# Editing a minibinder against a nuclear pore protein

Our target is a nuclear pore protein from Hemiselmis andersenii.

Target sequence: MCRRHVKFLRAAVKWSQKGGVQGDEGLHLLLAMGHEAAGELALALPHYARSGTDAASSFATALVSNSMRMTTDERELLALRAVFLSLNVGRIDLAEALHKCCCASTQPNLLDAEGVRGNFCRQMLAACRRRAPPLFLMLRSTYHKVHSTEPTLREAVERIGESYFGVAAPRVGSKRAGEASPRGD

Starting binder: DIEELKARAKSLSPEEAYEKLKTHMEERGNYDYAEILELVKEEEPSLVYEALEIYVNAVRSEERERR

All the structures and binding effects we will see are computed predictions, not measurements.

## Trial 1: L39M and I54L

Against the target, the L39M and I54L form is predicted to perform far worse than the parent sequence, our best design so far. In the parent, binder Leu39 rests on target Pro134, while Ile54, on helix 4, nestles among target Gln123, Leu135, Met138 and Leu139. The variant cannot be placed reliably on the target. Both edits stay hydrophobic, so shape may matter, but we cannot divide the blame.

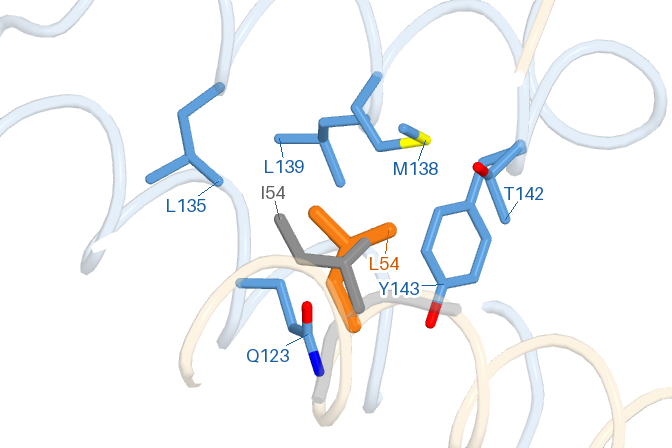
I54L, with the old side chain gray, the new one orange, and target residues including Gln123, Leu135, Met138 and Leu139 blue. In every panel, a dashed line is a polar contact in that particular model; a bond that most other predictions lack is treated as absent in the text.

## Trial 2: L47A

Given L47A, the model would expect diminished binding. Leu47, on the binder's helix 4, lies against target Arg130, Ala132 and Leu135. Alanine only grazes Arg130 and Leu135, and the binder shifts, gaining some contacts but giving up others with target Leu137, Met138 and Ser141. Leucine's bulk probably helps seat the helix, and it stays.

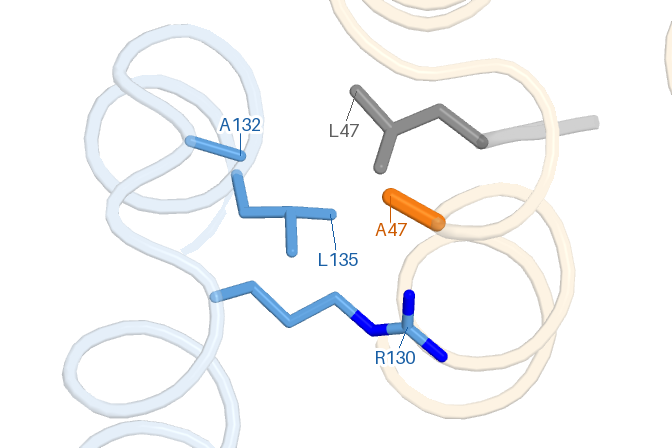
L47A beside target Arg130, Ala132 and Leu135.

## Trial 3: L47R and I54V

In this model, L47R with I54V appears to leave the binder far worse at binding the target. Both original residues contact target Leu135, and the variant has no dependable bound position. Arginine may be repelled by target Arg130, and valine may underfill the hydrophobic patch, though neither edit is tested alone.

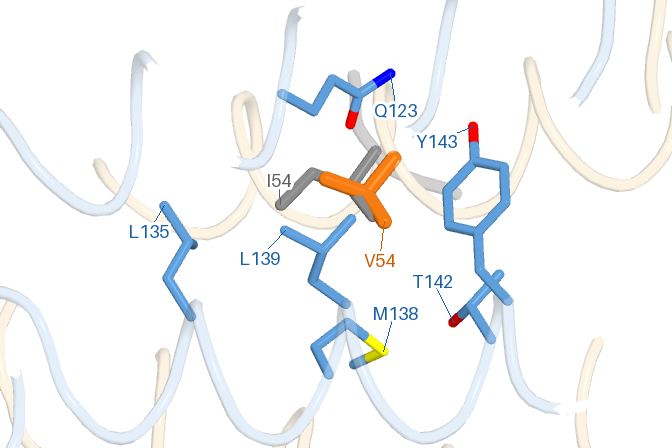
I54V among target residues including Gln123, Leu135, Met138 and Leu139.

## Trial 4: E43D

The short version for E43D: likely worse binding. Glu43, on binder helix 3, leans on target Pro134. Aspartate keeps the charge but is a carbon shorter, and merely brushes target Ala132 and Pro134. Elsewhere, binder Tyr55 and Glu65 let go of target Met138 and Val116, respectively. That suggests reach matters here.

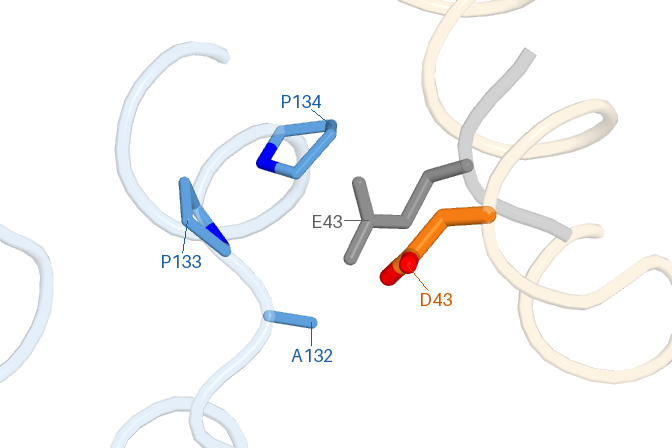
E43D next to target Ala132, Pro133 and Pro134.

## Trial 5: E53R

Introduced into the binder, E53R gives a predicted affinity that is compromised. Glu53, on helix 4, has a backbone hydrogen bond with target Gln123, which arginine scarcely meets. Binder Ile54 trades target Leu135 for Thr142, and packing against target Arg130 and Ala132 thins. Reversing the charge, or adding length, may unsettle the helix.

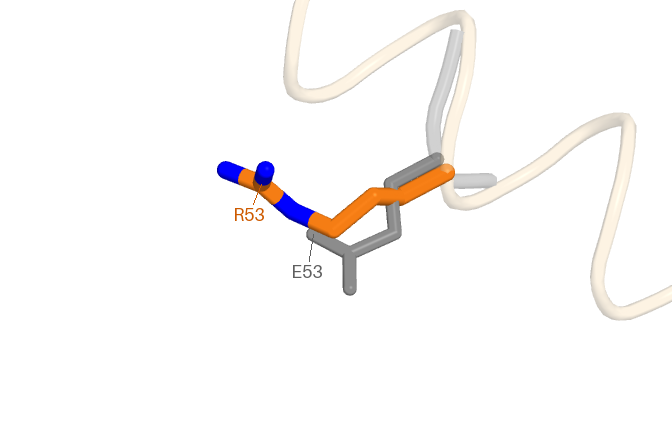
E53R, with the old binder laid onto the new pose and no target residue near enough to draw.

## Trial 6: A51R and I54L

The form carrying A51R and I54L is predicted to perform far worse than the parent sequence. Ala51, on binder helix 4, lightly touches target Leu135 and Met138, on the patch that binder Ile54 occupies. No trustworthy complex emerges for the variant. A long, charged arginine plausibly fits badly there, but I54L also features in the first trial's loss and could contribute.

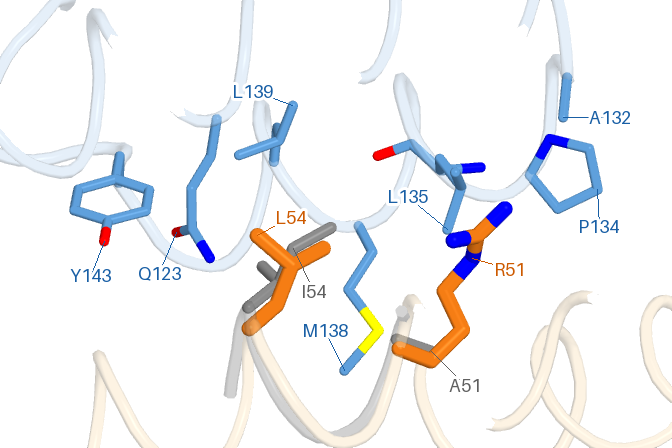
A51R and I54L, laid onto the earlier design's pose, near target residues including Leu135, Met138 and Leu139.

## Trial 7: E62V

Given E62V, the model would expect essentially unaltered binding. Glu62, on binder helix 4, only skims target Val116 and Thr142, and valine makes no lasting contact. Some contacts disappear elsewhere, including a salt bridge from binder Arg64 to target Asp112, at no evident cost. The position looks peripheral, and we keep the parent sequence.

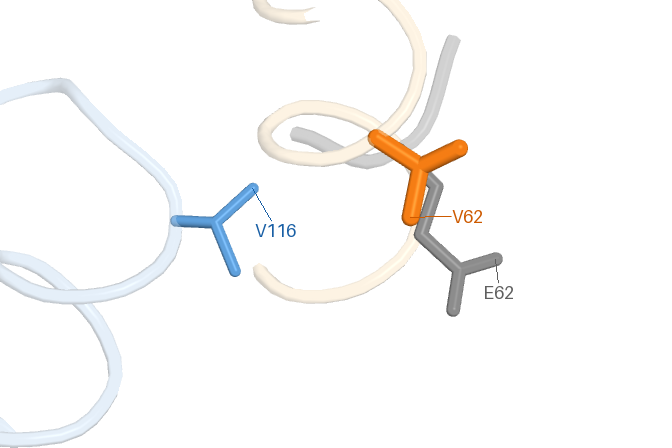
E62V near target Val116, with the old binder laid onto the new pose.

## Trial 8: M25Y and I54W

In this model, M25Y and I54W appear to leave the binder much poorer at binding. Met25, on binder helix 2, sits against target Met138, which tyrosine hardly engages. Tryptophan at 54 reaches target Ala127 but abandons Met138. The binder shifts, losing Glu44's salt bridge to target Arg130 and Glu53's hydrogen bond to target Gln123. The large ring may be levering it out of place, although either edit could be responsible.

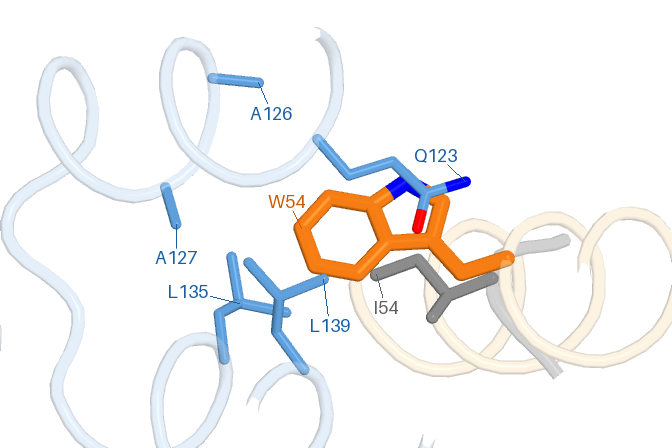
I54W with target Gln123, Ala126, Ala127, Leu135 and Leu139, the old binder laid onto the new pose.

## Trial 9: L39V

The short version for L39V: likely far worse binding. Leu39, on binder helix 3, covers target Pro134, and with valine the model finds no convincing way to dock. Notice that one small edit is enough. Valine is shorter, branches next to the backbone and is less comfortable in a helix, so both reach and local shape may suffer.

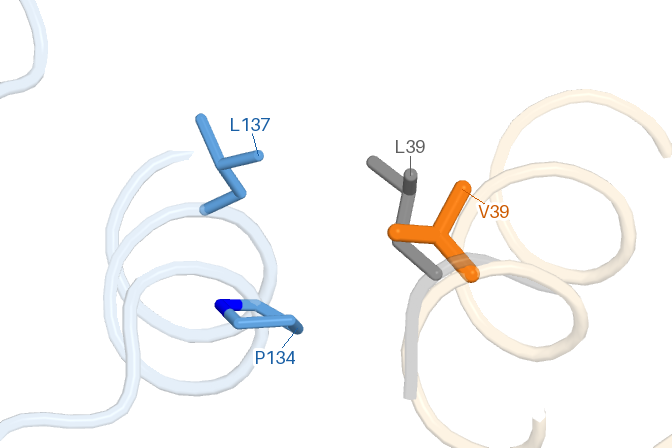
L39V, laid onto the earlier design's pose, beside target Pro134 and Leu137.

## Trial 10: Y33L and N57M

Introduced together, Y33L and N57M give an improved predicted affinity. Tyr33, on binder helix 3, lies against target Ser141 and Thr142, whereas leucine only brushes these and Met138. On helix 4, Asn57 contacts target Asn119 and Gln123, and methionine retains just Asn119. The contacts do not explain the gain, though methionine's greater liking for helices might contribute. Both edits enter the parent sequence.

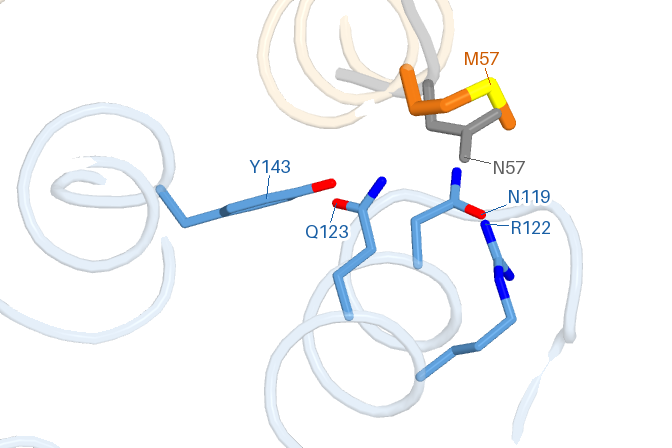
N57M with target Asn119, Arg122, Gln123 and Tyr143.

## Trial 11: L39Y and E43D

Against the target, the L39Y and E43D form is predicted to perform far worse than our new parent sequence. Tyrosine at 39 still meets target Pro134, as leucine does, while aspartate at 43 again loosens glutamate's hold on that proline. We have seen E43D hurt alone. Tyrosine's bulk may add to the damage, but the contacts do not account for so large a loss.

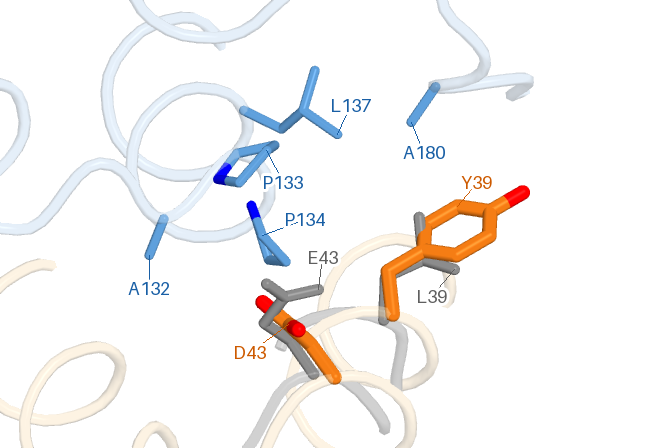
L39Y and E43D near target residues including Ala132, Pro133, Pro134 and Leu137.

## Trial 12: L33W and E44W

Given L33W and E44W, the model would expect sharply diminished binding. Binder Leu33 sits loosely by target Met138, Ser141 and Thr142, and Glu44, in a binder loop, forms a salt bridge with target Arg130. The variant's placement is too uncertain for us to read its contacts. Tryptophan cannot make that bridge, and either large ring could crowd the interface.

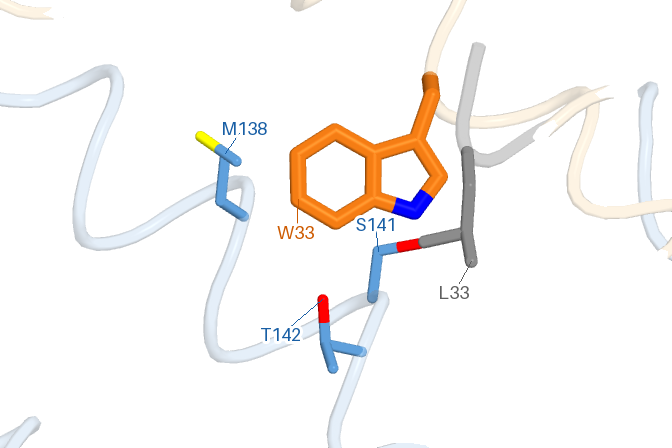
L33W beside target Met138, Ser141 and Thr142.

## Trial 13: L39I and S61H

In this model, L39I with S61H appears to leave the binder worse at binding the target. Isoleucine at 39 preserves the contact with target Pro134. Ser61, on binder helix 4, touches target Val116 and hydrogen-bonds to Asn119, and histidine keeps only the Val116 contact. The cost may come from losing that bond with little in return, or from isoleucine's branching.

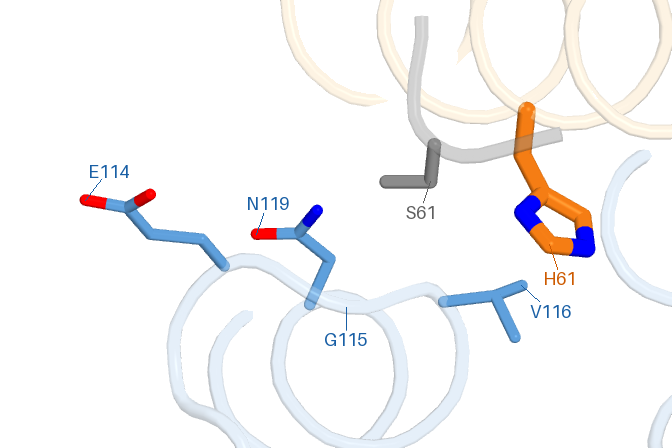
S61H with target Glu114, Gly115, Val116 and Asn119.

## Trial 14: E53D

The short version for E53D: likely no change. In the current parent sequence, Glu53 makes only glancing contact with target Gln123, and aspartate does the same. A shorter acid seems tolerable where arginine, in an earlier parent, is costly. Glu53 stays.

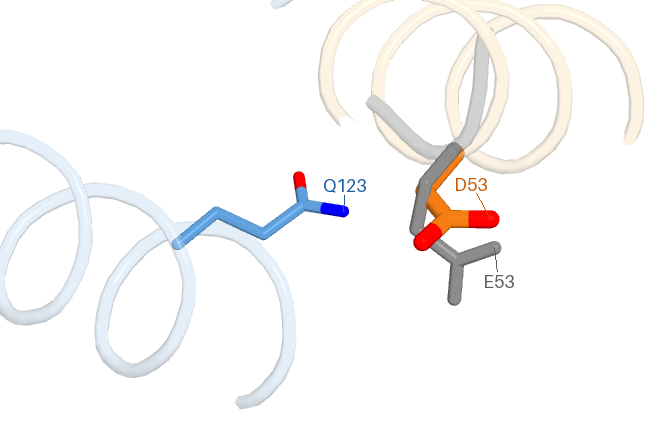
E53D next to target Gln123.

## Trial 15: E50D and S61I

Introduced into the binder, E50D and S61I give a computed affinity that is greatly improved. On helix 4, Asp50 keeps glutamate's salt bridge to target Arg130 and its contact with Leu135. Ile61 gives up serine's hydrogen bond to target Asn119, but now spans target Val116 and Tyr143. Meanwhile, binder Ile36 gains contact with target Pro134 as Glu43 loses it. The added hydrophobic packing at 61 is a tempting explanation, but neither edit is isolated. We carry both forward.

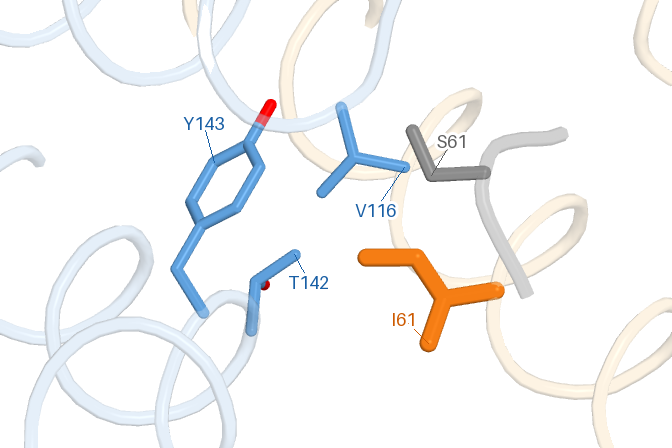
S61I with target Val116, Thr142 and Tyr143, the old binder laid onto the new pose.

## Trial 16: L33M

The L33M form is predicted to perform better against the target than the parent sequence. Binder Leu33 only just reaches target Met138, while methionine settles against it. This edit comes alone, so we can credit it: a longer, flexible hydrophobic chain probably closes a small gap. Met33 joins the parent sequence.

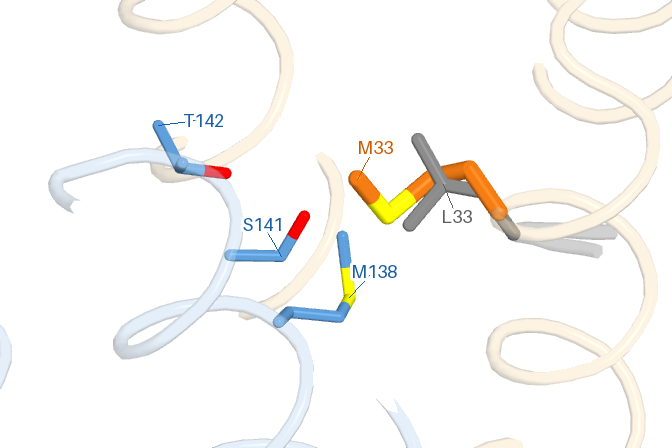
L33M beside target Met138, Ser141 and Thr142.

## Trial 17: S13T

Given S13T, the model would expect binding to stay about the same. Position 13 lies in a binder loop, where neither serine nor threonine keeps any contact with the target, so there is presumably little to gain. We leave the edit behind.

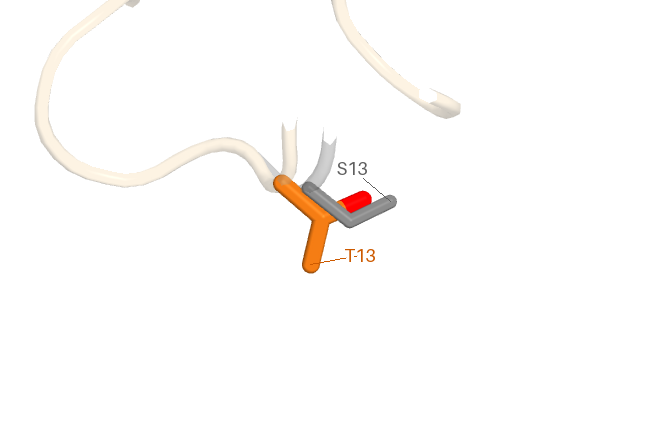
S13T, with no target residue close enough to draw.

## The resulting design and its lessons

Our best design carries Y33M, E50D, N57M and S61I. It is predicted to bind far better than the starting binder, with a confidently modelled interface.

Final sequence: DIEELKARAKSLSPEEAYEKLKTHMEERGNYDMAEILELVKEEEPSLVYDALEIYVMAVRIEERERR

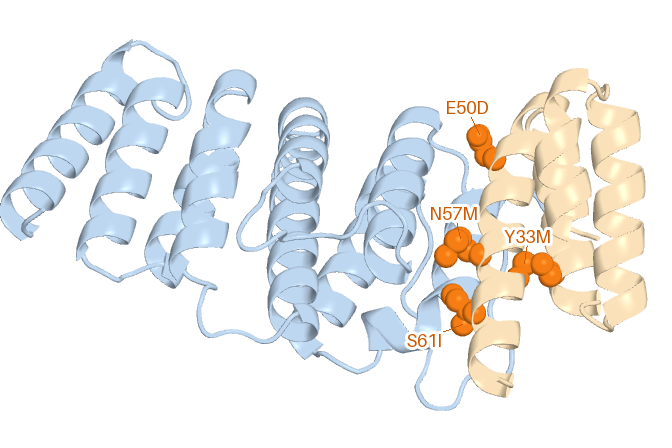
The whole final complex, with the target pale blue, the binder pale orange, and side chains that differ from the start as orange spheres.

So what does this target want? The predictions favor a closely fitted hydrophobic face on binder helices 3 and 4. On helix 3, that means flexible Met33 against target Met138, with Ile36, Leu39 and Val40 around target Pro134. On helix 4, it means Leu47 against target Arg130 and Ala132, Ile54 against Met138, Leu139 and Thr142, and Met57 and Ile61 over Val116 and Tyr143. Remember that those last two each arrive with a partner edit.

The predictions also favor acidic side chains at binder positions 44 and 50, facing target Arg130, and the final model pairs binder Glu65 with target Lys145.

They argue against shortening binder Leu39, Glu43 or Leu47, and against arginine at 53. On the weaker evidence of paired edits, they also discourage replacing Ile54, putting arginine at 47 or 51, and adding tryptophan at 33 or 44. What they favor is aliphatic side chains or methionine with just enough reach, flanked by acids that meet the target's positive charges.